Q: The target is thiamine diphosphokinase from Prevotellaceae: MRELKNEYDVVILAAGDFPTNETAIHILRTAKHLIACDGAVEELLRMGIEPEVIVGDGDSVSTATKVKYQSIFHTIVEQEDNDLTKATKYALQYFALKGQPTFCFLGTTGKREDHTLGNIALLLHYYKCLNIVPTMVTNYGWFTVSQGKTTFASFPHQQVSVFQIGGKCLESEGLKWELYPFSELWQGTLNEAIEYSFTINSDSTYLVYQTHKPKEYGLE

The starting minibinder is: ETNDFEFDSLGYELTLRLYEDEEEDVVVLEVFIEKDDKRYKATHAFDPKEKNPVGKVSAFTKDGDLVTFTFTVKSMDEVTLNTELFPNRSR

A: Every structure and binding effect here is predicted from modelled interfaces, not measured.

Q: The first design is A45Y/A59L. Binder A45 grazes target K66, V67 and Q70, while A59 grazes target V77. Verdict?

A: Beneficial, as predicted, so this becomes the current lead. Y45 packs against target K66 and hydrogen-bonds through its backbone to Q70, and L59 rests on V77. Some other contacts fade, but the larger side chains probably fill space the alanines leave empty.

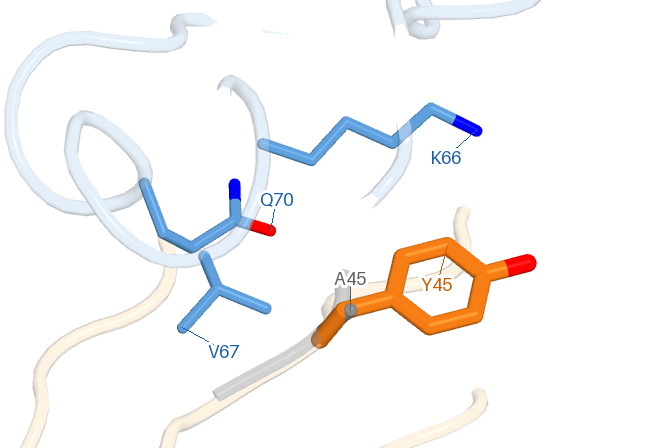
A45Y beside target K66, V67 and Q70, with the old side chain gray, the new one orange and target residues blue. Throughout, dashed lines are the polar contacts of just the one model drawn; the text counts only contacts that most of the models share.

Q: Binder L59 rests on target V77, and binder L66 on target Y90, Q93 and Y94. In which direction does L59V/L66A push binding?

A: Downward, in the prediction. V59 still meets target V77, but A66 keeps only Q93. Losing leucine's cover over the tyrosines likely outweighs new hydrogen bonds to target Y94.

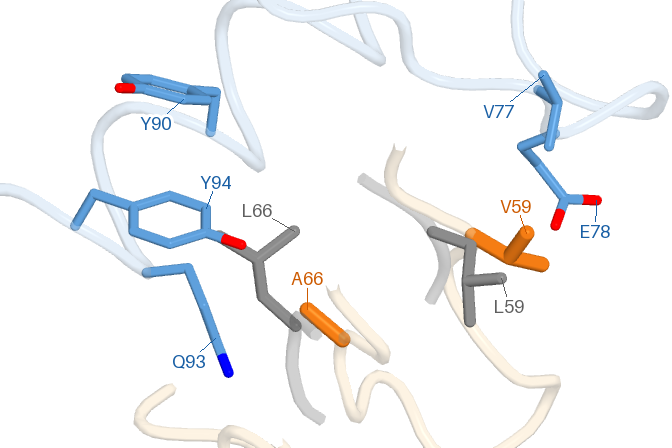
L59V/L66A with target V77, Y90, Q93 and Y94.

Q: Does S58L/L59W/R89Y move affinity up or down? Binder S58 pairs backbones with target T75 and V77, and L59 meets V77. Binder R89 touches target L92 and hydrogen-bonds to the backbone of L97, G99 and L130.

A: Predicted affinity goes far down. No reliable bound arrangement emerges, so contacts cannot explain it. Extra bulk on the pairing strand is one possibility.

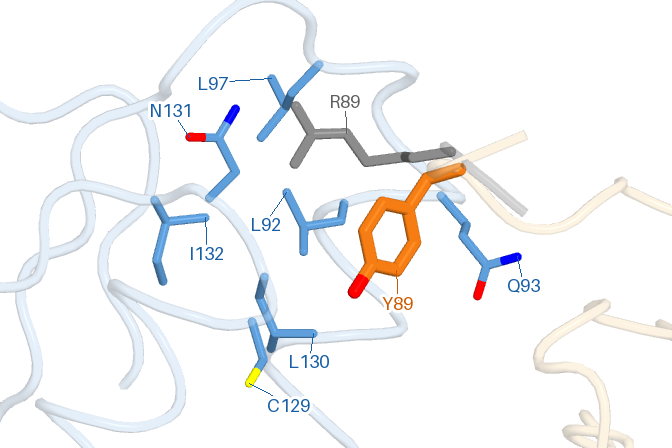
R89Y near target L92, Q93, L97 and L130.

Q: Binder Y40 lies against target V77 and E78, and A42 against target T75. Verdict on Y40N/A42Q?

A: Detrimental, by prediction. N40 keeps only target V77, while Q42 touches T75 and V77. Polar amides may cover this strand less well than a ring and a methyl group.

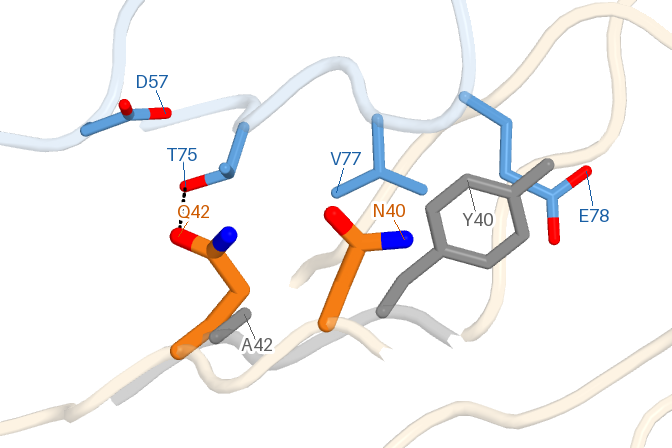
Y40N/A42Q with target T75, V77 and E78.

Q: Which way does K56R/D77N/R89P push binding? Binder K56 touches target H74 and pairs backbones with T75. Binder D77 has no lasting contact, and R89 still reaches target L92 and nearby backbone.

A: Upward, as modelled, making this the current lead. R56 keeps target H74 and hydrogen-bonds to the S71 backbone, though the T75 pairing drops out. P89 trades its hydrogen bonds for packing on target L92 and Q93, and N77 stays clear. Arginine's reach or proline's stiffness could help, but the changes cannot be separated.

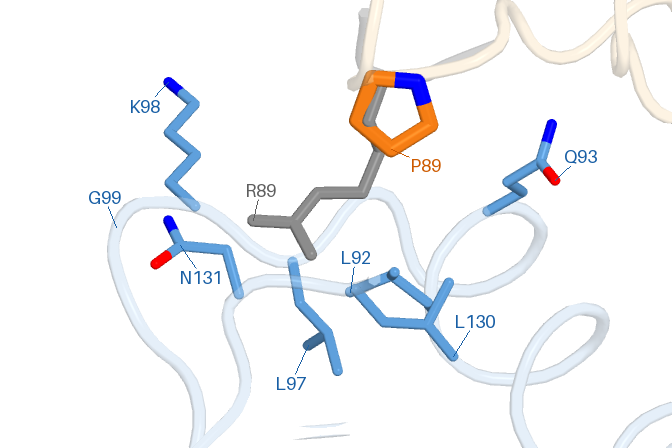
R89P beside target L92, Q93 and L97.

Q: Binder F46 leans on target Q70. F86 packs against target Q93 and Y94, with its backbone bonded to Q93. Is affinity up or down with F46M/F86Y?

A: Down, the prediction says. Y86 preserves those contacts, but M46 only brushes target V67 and Q70. Binder Y45 loses its Q70 bond, while R56 regains the T75 pairing. A flat, nonpolar ring may suit position 46 better.

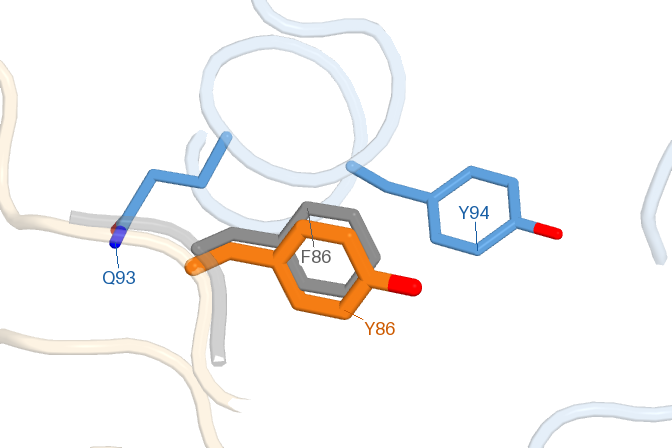
F86Y against target Q93 and Y94.

Q: Verdict on Y40R/F60M? Binder Y40 covers target V77 and E78, and F60 sits against target I76, K89 and Q93.

A: Detrimental, as computed. R40 hydrogen-bonds to the target V77 backbone and touches V77 and Q79, but M60 loses I76. Flexible chains probably fill these sites less well than rings.

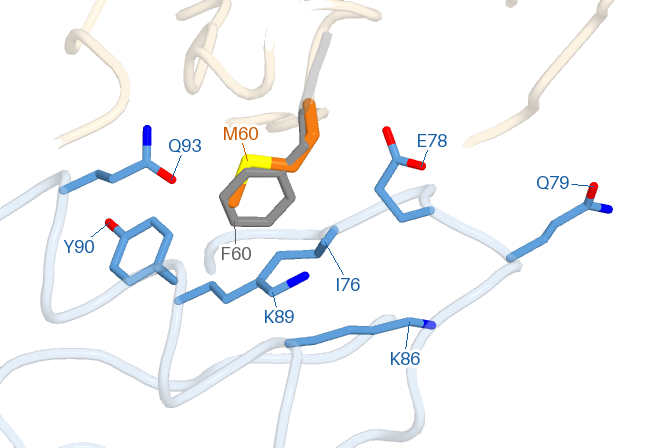
F60M among target I76, K89, Y90 and Q93.

Q: Binder A42 meets target T75, and binder S90 has no stable partner. Where does A42K/S90Q push binding?

A: Downward, in the model. K42 keeps target T75 and hydrogen-bonds to the D57 backbone, and Q90 reaches target L130. These gains don't explain the decline, though burying lysine's charge could be costly.

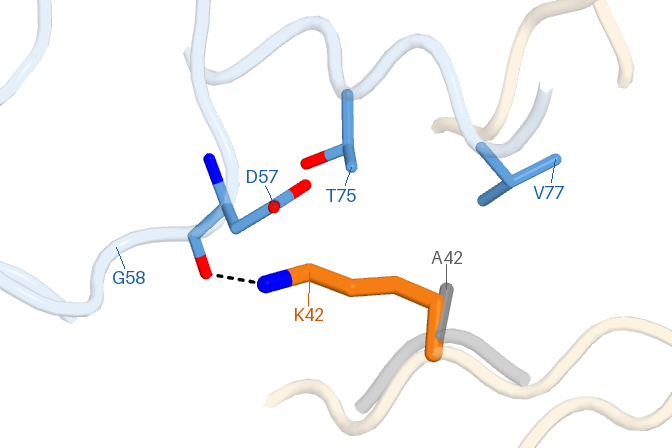
A42K near target D57, T75 and V77.

Q: Binder Y40 touches target V77 and E78, F46 touches Q70, and L66 touches Y90, Q93 and Y94. Does Y40L/F46K/L66F raise or lower affinity?

A: It sharply lowers predicted affinity. The binder finds no convincing placement, leaving no contacts to interpret. Three interface side chains change shape together, so none can be singled out.

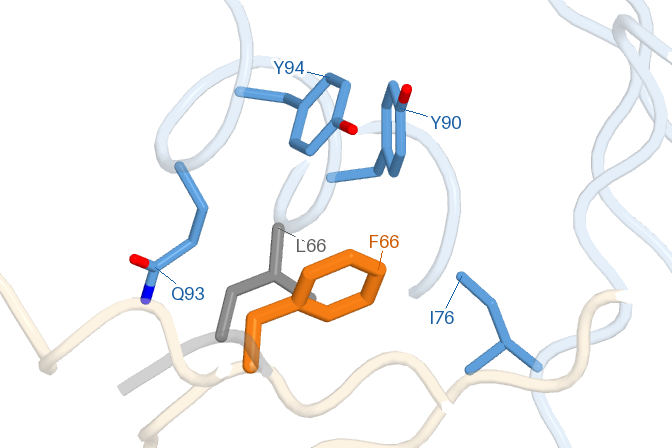
L66F near target I76, Y90, Q93 and Y94.

Q: Binder D47 skims target V67, and T68 skims target Y90. Verdict on D47A/T68M?

A: Beneficial, in the prediction, and this is now the current lead. A47 remains marginal, while M68 packs against target Y94. Binder H44 and R56 gain hydrogen bonds to target T75, and V54 takes over Y45's bond to Q70. Methionine's nonpolar reach plausibly suits the tyrosine, though removing aspartate may contribute.

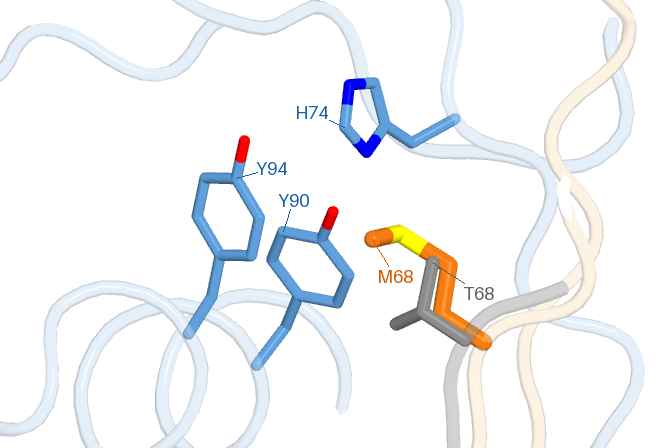
T68M with target H74, Y90 and Y94.

Q: In which direction does A42F/V54S/R56E push binding? Binder A42 meets target T75, and V54's backbone bonds to Q70. R56 touches target H74 and bonds to the S71 and T75 backbones.

A: Steeply downward, as predicted. F42 keeps target T75 and E56 hydrogen-bonds to H74, but the bonds to Q70, S71 and T75 vanish, including binder H44's. The strand pairing probably loosens.

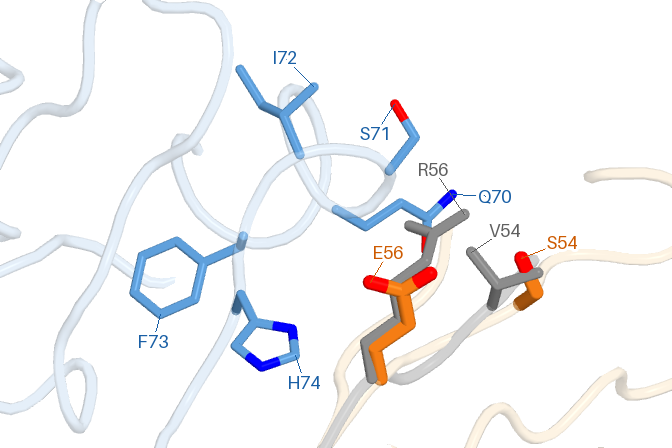
V54S/R56E along target Q70, S71 and H74.

Q: Binder Y45 packs against target T63 and K66, E50 grazes Q70, and binder S90 grazes target C129. Up or down for Y45F/E50A/S90T?

A: Neither, it seems: predicted affinity is about the same, and the current lead stays. F45 keeps target K66 but loses T63, A50 has no lasting contact, and T90 touches target L130. The effects may be small or may cancel.

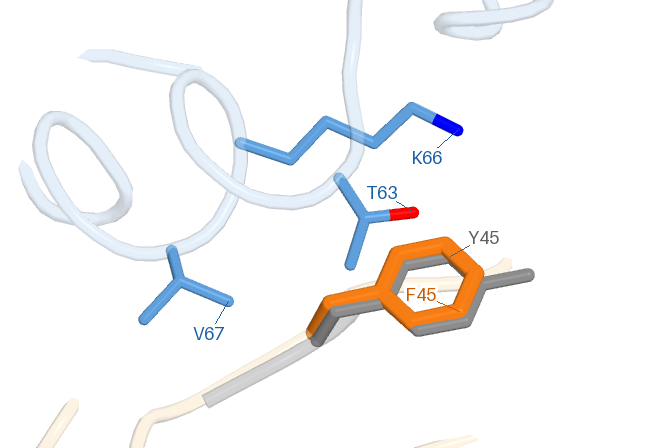
Y45F beside target T63, K66 and V67.

Q: Binder S58 pairs backbones with target T75 and V77, and F60 nestles against target I76, K89, Y90 and Q93. Verdict on S58M/F60V?

A: Strongly detrimental, as modelled. M58 keeps the pairing and adds target H74 and Y90, but V60 loses steady contact, and binder L66 slips off target Y94. Valine is probably too short to bridge strand and helix, and methionine may crowd its neighbours.

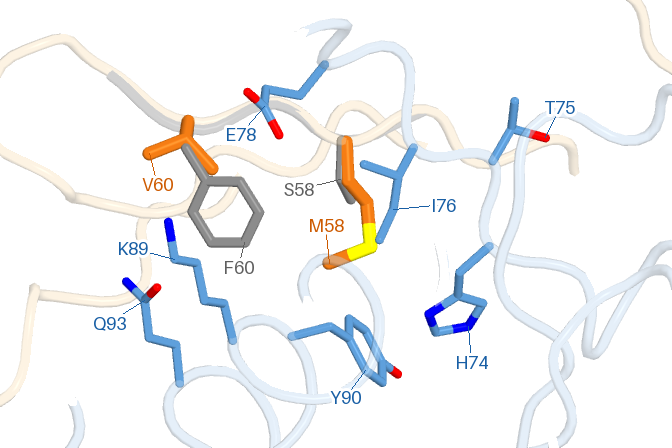
S58M/F60V with target H74, I76, K89, Y90 and Q93.

Q: Binder Y45 meets target T63 and K66, and P53 brushes target Q70. Which way does Y45F/P53I push binding?

A: Downward, by prediction. F45 again keeps only target K66, while I53 packs on Q70. Since Y45F also appears in a neutral design, suspicion falls on losing proline's hold on the loop, without proof.

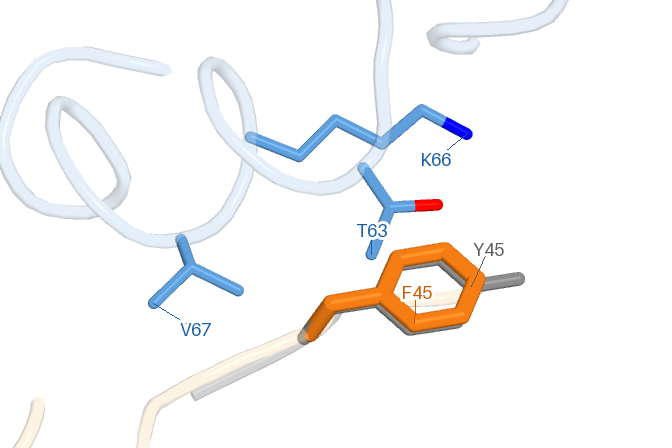
Y45F near target T63, K66 and V67.

Q: Binder A42 rests on target T75, and F46 on target Q70. Does A42V/F46H send affinity up or down?

A: Down, as computed. Both new residues keep those partners, but binder H44 and R56 lose their bonds to target T75, and the Q70 bond shifts from V54 to Y45. Branched valine or polar histidine may nudge the strands out of alignment.

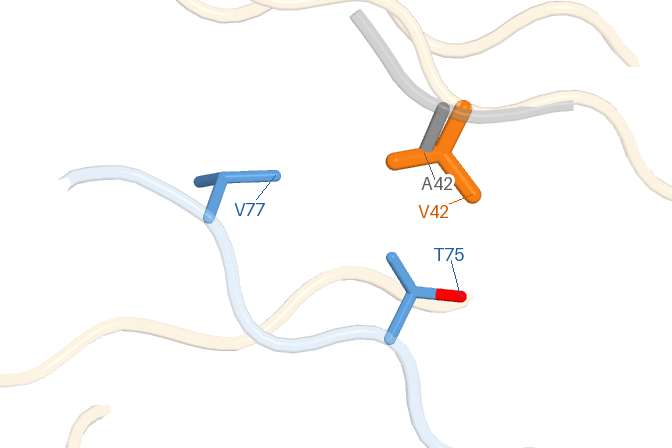
A42V against target T75 and V77.

Q: Binder A47 grazes target V67, and E50 grazes Q70. F86 lies on target Q93 and Y94, its backbone bonded to Q93. Verdict on A47Q/E50Y/F86L?

A: Detrimental, the model predicts. Q47 packs on target V67, and Y50 remains peripheral. L86 keeps the backbone bond and Y94 but stops packing on Q93, while binder L66 loses Y94. Leucine likely covers this helix less fully.

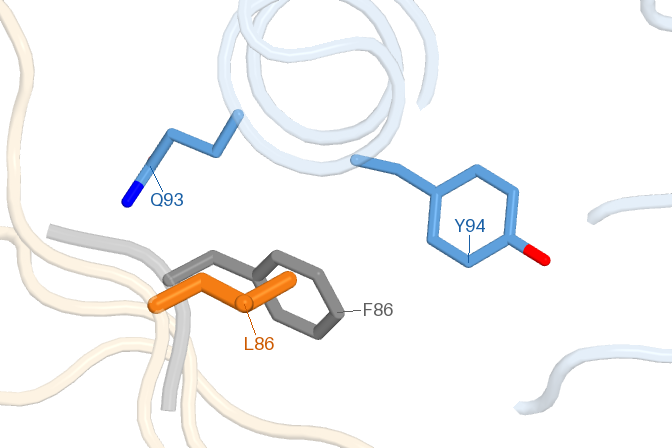
F86L beside target Q93 and Y94.

Q: Which design is best overall?

A: The current lead, carrying A45Y/D47A/K56R/A59L/T68M/D77N/R89P. It is predicted to bind far better than the start, with a confidently modelled interface: ETNDFEFDSLGYELTLRLYEDEEEDVVVLEVFIEKDDKRYKATHYFAPKEKNPVGRVSLFTKDGDLVMFTFTVKSMNEVTLNTELFPNPSR

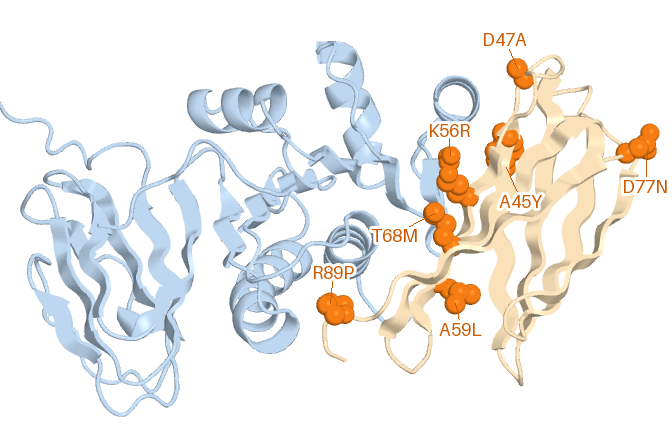
The final complex, with the target pale blue, the binder pale orange and side chains that differ from the start as orange spheres.

Q: What does this target want from a binder?

A: The predictions favor a binder strand that pairs with target T75 and V77 through the backbones of R56 and S58. Around it, they favor long, positive arginine at 56 reaching target S71, small residues at 42 and 58, and tyrosine at 40 and leucine at 59 over target V77. Binder H44 and V54 add hydrogen bonds to target T75 and Q70.

On the target helix bearing Y90, Q93 and Y94, they favor nonpolar cover from binder F60, L66, M68 and F86, with P89 alongside. The backbones of binder G64, F86 and P87 bond to Q93. Near target K66 and Q70, aromatic rings at 45 and 46 fare best.

They disfavor shrinking 60, 66 or 86, enlarging 42 or 58, reversing the charge at 56, and replacing Y40, F46 or P53. Because every change comes with others, these position-by-position preferences remain inferences.